# Reading a minibinder interface, one side chain at a time

The target is a Clostridium dinitrogenase iron-molybdenum cofactor biosynthesis domain-containing protein, or one domain of it: MSYKIAVASSDGKDINQHFGRAEQFFVYEVEDDNNFKFVELRRATDFHSEHEDHVTKLKNTIKGLNGCKIVLVTQIGDGASRILRSNGIESFDVEDSIENALPKLIKYYSTVNL

The starting minibinder has 78 residues: SILDKIPNMSYDELEKLMFEVFARFEKMAELPAITEEGEEEEQELLLIFRRIHRRIEGNPRLRKLQKRVFKAYFKIKR

Folding the sequences together gives this model.
């Protein structure tokens, strides 16, 4: 069963954005064999307006992450993390390159299926 | 085994076990690259750590510790 990981990144190379201020998410699909590939870029401007309050912003970010099981950010507050989890999205605080982080996260996540 | 004991551990026991996993990941992260033996230990530690995850979902203090353990895991060099 495949799943998607969203990564908060300004450059497609590093995980470098806080969840609450993320400008874009690079989305990767992980296949049953744990190989992964980039599938799309999702921009925050596509799911936010300029003057949203915090609650509305969180709701719209969750909608923008639709179909993703995991989100990687540098930081996320406990409240936002809890709400993401209740919507089926697990968040991880990671400050690393995408190239280094994805294999490690996939290894961790695949261990659950043992 | 330790994996069989996790379902019945108290939160205090889970916390102690997470600190042990944390210390092990930090030691491994001090190496310039993970060894073949280290990869086997890493796999064992991940099984333990993931099993703990299910037990602590309702405990905010232990979830904060879990984030620290994850950060140590991500520092391990290949």
């Amino acid at each position: 069963m495949s799943y998607k990981i969203a990564v908060a990144s300004s450059d497609g190379k590093d995980i470098n954005q806080h969840f609450g201020r993320a400008e874009q998410f690079f989305v990767y699909e992980v296949e049953d064999d744990n190989n992964f590939k980039f599938v799309e870029l999702r921009r925050a401007t596509d799911f936010h307006s300029e003057h949203e309050d915090h609650v509305t912003k969180l709701k719209n970010t969750i909608k923008g992450l639709n179909g993703c099981k995991i989100v990687l950010v540098t930081q996320i507050g406990d409240g936002a993390s809890r709400i993401l989890r209740s919507n089926g999205i697990e968040s991880f605080d990671v400050e690393d390159s995408i190239e280094n982080a994805l294999p490690k996260l996939i290894k961790y996540y695949s261990t659950v299926n043992l | 085994s330790i994996l069989d004991k996790i379902p019945n551990m108290s939160y205090d026991e889970l916390e102690k076990l997470m600190f042990e996993v944390f210390a092990r990941f930090e030691k491994m992260a001090e190496l310039p690259a993970i060894t073949e033996e280290g990869e086997e230990e890493e796999q064992e530690l991940l099984l333990i750590f993931r099993r703990i995850h299910r037990r602590i979902e309702g405990n905010p203090r232990l979830r904060k510790l879990q984030k620290r353990v994850f950060k140590a895991y991500f520092k391990i060099k290949r």

The site combines a target strand, Glu90 to Val94, with a target helix bearing Ala101, Lys104, Leu105, Lys107, Tyr108, Thr111 and Val112. The binder meets it mainly through helices 3 and 4.

Every structure and binding effect here is computed rather than measured. Each variant is compared with the template, the best design so far.

## 1. R50M

Binder Arg50, in helix 3, forms a salt bridge with target Glu90, hydrogen-bonds to Tyr108, and rests against Tyr108 and Val112. Would R50M be worth keeping?

Result: No, predicted binding declines. Methionine keeps the packing but loses both polar interactions, suggesting that a polar tip is useful here.

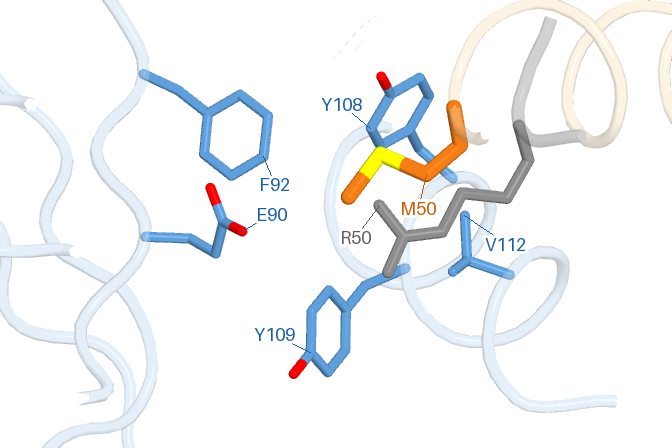
R50M is shown near target Glu90, Tyr108 and Val112, with the old side chain gray, the new one orange and target residues blue. Only one of the repeated predictions is pictured each time, with dashes for its possible hydrogen bonds; some don't hold up in repeat predictions, and the text doesn't count them.

## 2. R50Q

Suppose we claim that R50Q, replacing that same partner of target Glu90 and Tyr108, impairs recognition. True?

Result: Not true; predicted recognition stays about steady, and the template stands. Glutamine hydrogen-bonds to the backbone of target Tyr108 and touches Tyr108 and Thr111. Hydrogen bonding may matter more here than charge.

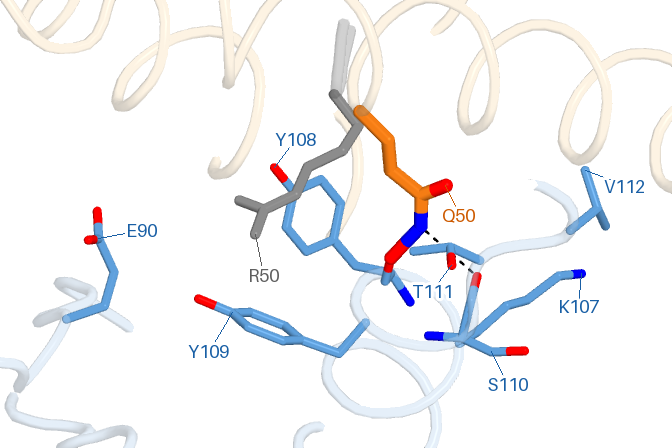
R50Q is shown with target Glu90, Tyr108, Thr111 and Val112.

## 3. Y73Q

Binder Tyr73, in helix 4, lies against target Lys104 and hydrogen-bonds to its backbone. Is Y73Q beneficial, detrimental or neutral?

Result: Detrimental, by prediction. Glutamine only grazes target Lys104, Lys107 and Tyr108, and helix 3 loses its links to target Glu90. The ring's broad surface is probably missed.

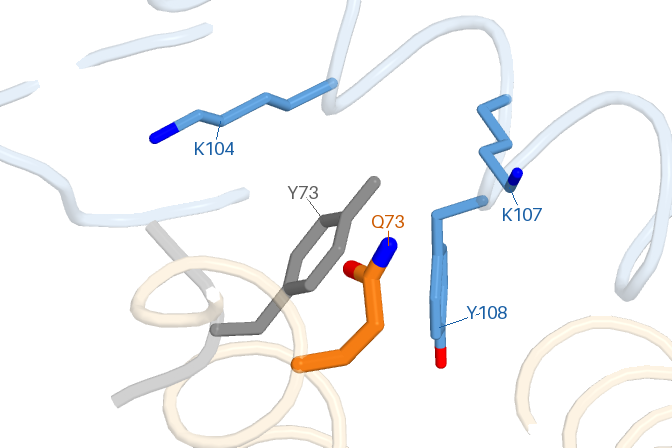
Y73Q is shown with target Lys104, Lys107 and Tyr108.

## 4. F74V

Binder Phe74, in helix 4, sits among target Val94, Ala101, Lys104 and Leu105. Is F74V an upgrade?

Result: No, it is a predicted sideways move, and the template stands. Valine touches target Val94, Asp96 and Ala101, giving up packing against Lys104 and Leu105. A new backbone hydrogen bond to target Asn100 may help compensate.

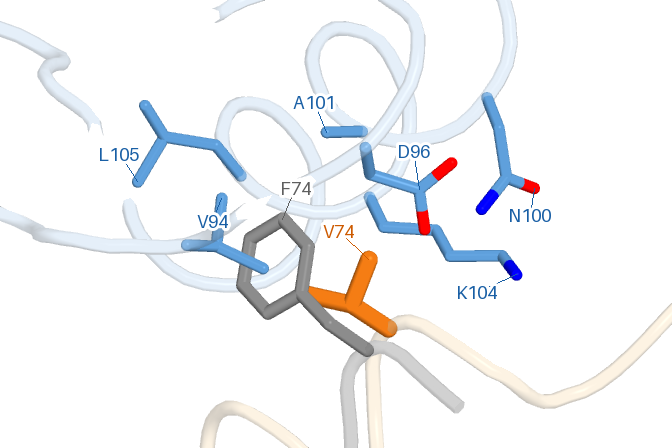
F74V is shown with target Val94, Asp96, Asn100 and Ala101.

## 5. F74M

F74M puts a flexible chain where the ring meets that largely nonpolar patch. Would the complex be more or less stable?

Result: Far more stable in the prediction, and this becomes the template. Methionine touches the same residues as phenylalanine, while binder Phe70 gains target Leu105 and binder Arg78 gains target Lys104. An easier fit plausibly outweighs the salt bridges lost to target Glu90 and Asp93.

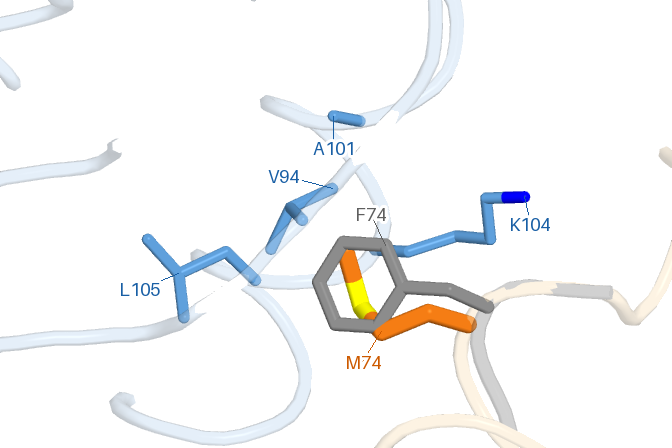
F74M is shown with target Val94, Ala101, Lys104 and Leu105.

## 6. L46I

Binder Leu46, in helix 3, leans on target Lys107 and Tyr108. Would you say L46I binds more tightly or more loosely?

Result: Neither; it is predicted to bind about as well, so leucine stays. Isoleucine keeps both contacts and adds target Thr111. This position seems to accept either branching pattern.

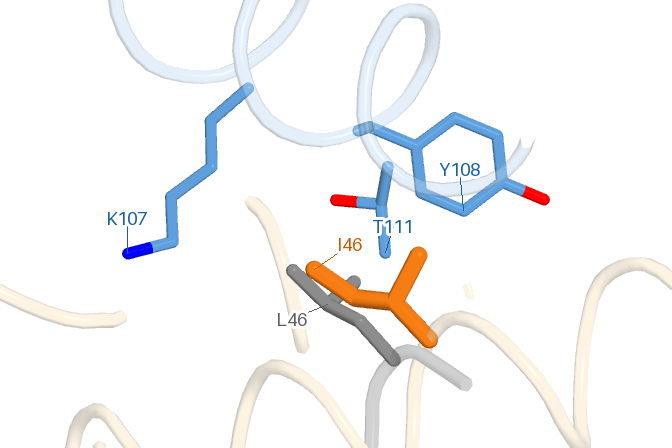
L46I is shown with target Lys107, Tyr108 and Thr111.

## 7. M74I

Binder Met74 contacts target Val94, Ala101, Lys104 and Leu105. Would M74I be worth adopting?

Result: No, predicted binding declines sharply. Isoleucine loses target Leu105 while keeping the others. Its shorter, branched chain probably cannot follow methionine's path.

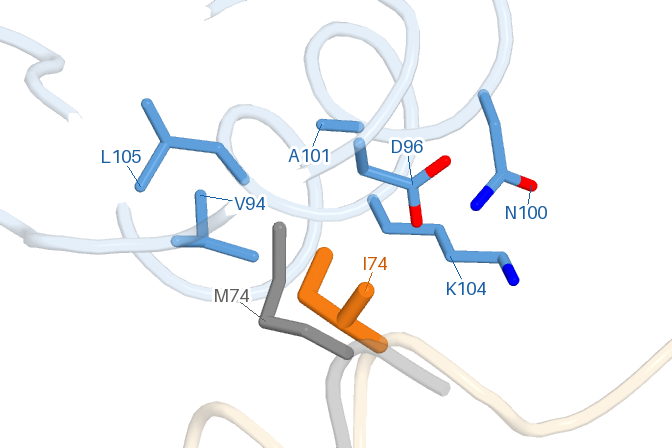
M74I is shown with target Val94, Ala101, Lys104 and Leu105.

## 8. Y73G

Binder Tyr73 now lies against both target Lys104 and Tyr108. True or false: Y73G would impair recognition?

Result: True, predicted recognition is severely impaired. Glycine makes only a backbone hydrogen bond to target Tyr108. The binder shifts, bringing its Phe25 and Glu42 against that tyrosine, and its Met74 loses target Ala101. Lost packing and a more flexible helix are both likely costs.

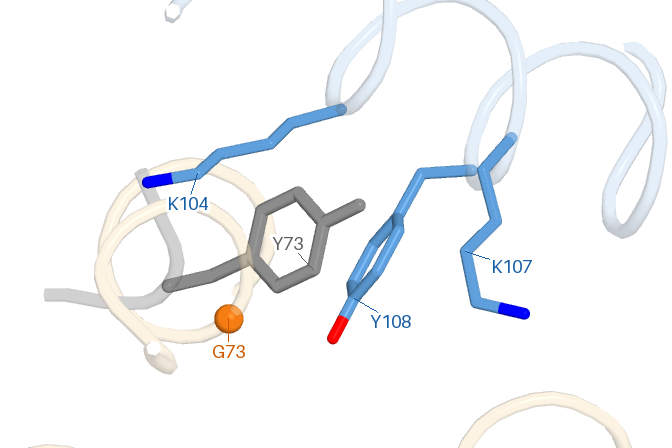
Y73G is shown with target Lys104, Lys107 and Tyr108.

## 9. F70L

Binder Phe70, in helix 4, touches target Phe92, Leu105 and Tyr108. Which label fits F70L: beneficial, detrimental or neutral?

Result: Strongly detrimental, by prediction. Leucine retains target Phe92 and Tyr108 but misses Leu105. Filling this space between strand and helix appears to take the larger ring.

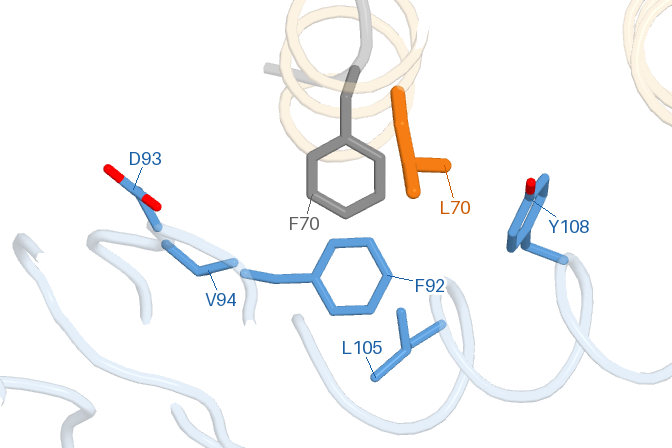
F70L is shown with target Phe92, Leu105 and Tyr108.

## 10. L31E

Binder Leu31 sits in a loop and makes no lasting contact with the target. Is L31E an upgrade?

Result: No, it is a large predicted downgrade. Glutamate also stays clear of the target, and small contact changes elsewhere do not explain the drop. Perhaps leucine supports the binder's own fold.

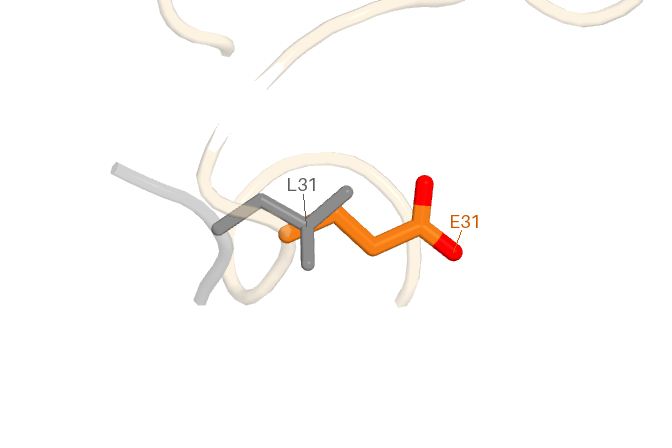
L31E is shown with no target residue near enough to draw.

## 11. E39P

Binder Glu39, in helix 3, just brushes target Lys107. With E39P, would the complex be more or less stable?

Result: Less stable, as modelled. Proline has no persistent target contact, and binder Met74 loses its backbone hydrogen bond to target Lys104, although salt bridges form elsewhere. Lacking a backbone amide hydrogen, proline may disturb the helix.

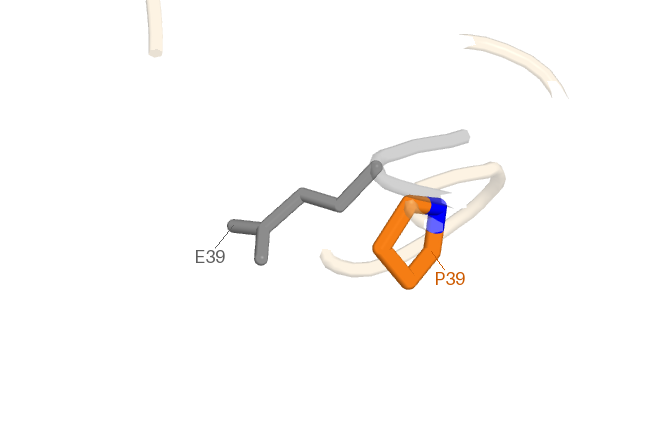
E39P is shown with the old binder laid onto the new pose and no target residue near enough to draw.

## 12. I76Y

Binder Ile76, in the loop after helix 4, hydrogen-bonds through its backbone to target Lys104. Would you expect I76Y to bind more tightly or more loosely?

Result: Far more loosely, the prediction says. Tyrosine only skims target Lys104, which loses both that bond and its packing with binder Arg78. The bulky ring may reposition the binder's tail.

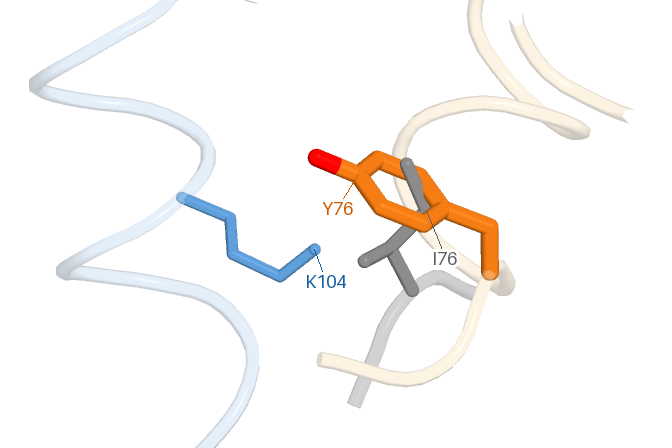
I76Y is shown with target Lys104.

## 13. Y73F

Binder Tyr73 rests on target Lys104 and Tyr108, its hydroxyl bonded to the Lys104 backbone. Would Y73F be worth keeping?

Result: Yes, predicted binding improves, and Y73F joins F74M in the template. Phenylalanine keeps both packing contacts without the hydrogen bond. The ring seems to do the work, while the hydroxyl may not repay the cost of leaving water.

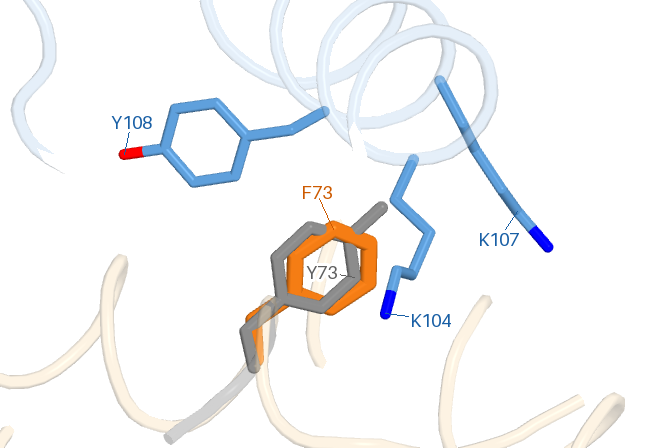
Y73F is shown with target Lys104, Lys107 and Tyr108.

## 14. M74L

Binder Met74 still contacts target Val94, Ala101, Lys104 and Leu105. Is it true that M74L would impair recognition?

Result: True, predicted recognition suffers greatly. Like isoleucine, leucine misses target Leu105. Yet phenylalanine reaches that residue and fares about the same as valine, so methionine's advantage probably combines reach with flexibility.

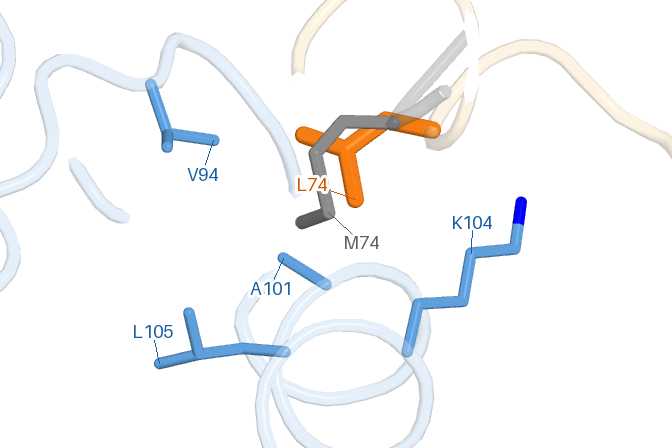
M74L is shown with target Val94, Ala101, Lys104 and Leu105.

## 15. F49M

Binder Phe49, in helix 3, presses against target Tyr108. Is F49M beneficial, detrimental or neutral?

Result: Beneficial, by prediction, and F49M enters the template. Methionine touches target Val112 instead, and binder Gln66 now hydrogen-bonds to target Tyr108. Binder His53 and Glu57 gain target Asn113 and Arg85, respectively, though a hydrogen bond to target Leu114 is lost. Removing the ring may let the surfaces settle together.

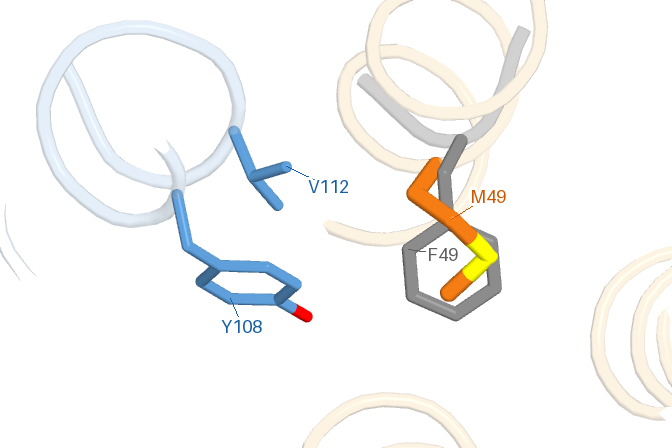
F49M is shown with target Tyr108 and Val112.

## 16. E57R

Binder Glu57, in a loop, forms a salt bridge with target Arg85. Is the charge reversal E57R an upgrade?

Result: No, it is a predicted sideways move, so glutamate stays. Arginine makes no lasting target contact. The lost bridge probably contributes little, as is common where water competes for charges.

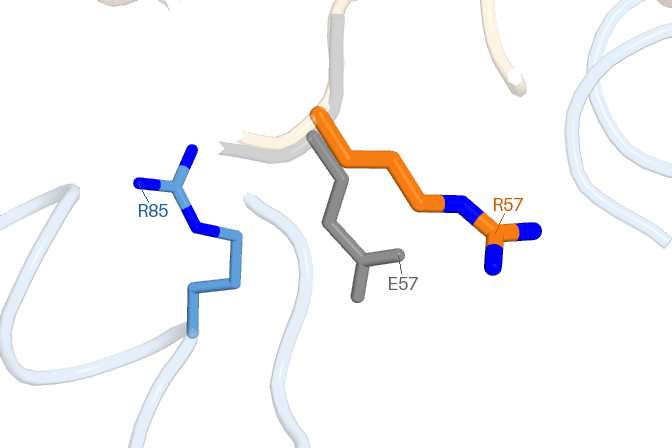
E57R is shown with target Arg85.

## 17. K71H

Binder Lys71, in helix 4, touches target Asp93 and forms a salt bridge with it. Would K71H make the complex more or less stable?

Result: About equally stable, as modelled, and lysine stays. Histidine hydrogen-bonds to the side chain and backbone of target Asp93, which may substitute for the charge pair.

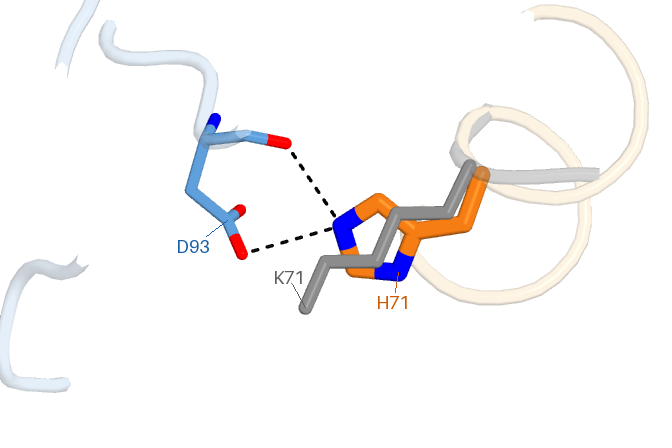
K71H is shown with target Asp93.

## What this target wants

The best design carries F49M+Y73F+F74M and is predicted to bind far better than the start, with a confidently modelled interface: SILDKIPNMSYDELEKLMFEVFARFEKMAELPAITEEGEEEEQELLLIMRRIHRRIEGNPRLRKLQKRVFKAFMKIKR

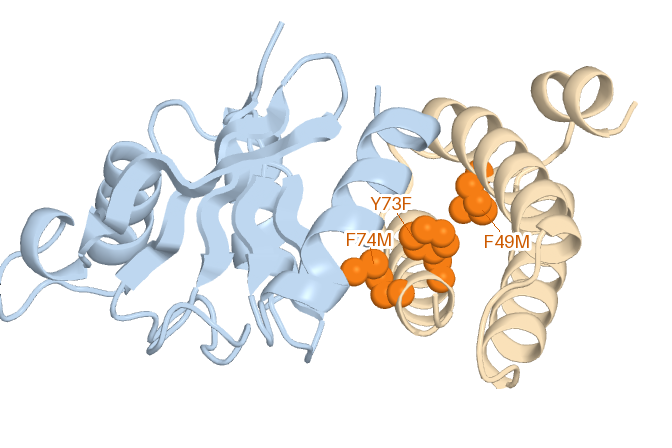
The final complex is shown with the target pale blue, the binder pale orange and side chains that differ from the start as orange spheres.

The predictions favor a nonpolar center on binder helix 4. Phe70 spans target Phe92, Leu105 and Tyr108; binder Phe73 lays a ring against target Lys104 and Tyr108; and flexible binder Met74 fits among target Val94, Ala101, Lys104 and Leu105.

On binder helix 3, they favor methionine at 49, leucine or isoleucine at 46, and a hydrogen-bonding side chain at 50. The salt bridges at binder positions 57 and 71 appear dispensable or replaceable.

The changes to avoid, by these predictions, are removing the binder's rings at 70 or 73, trading Met74 for a branched or aromatic residue, and introducing methionine at 50, tyrosine at 76, proline at 39 or glutamate at 31.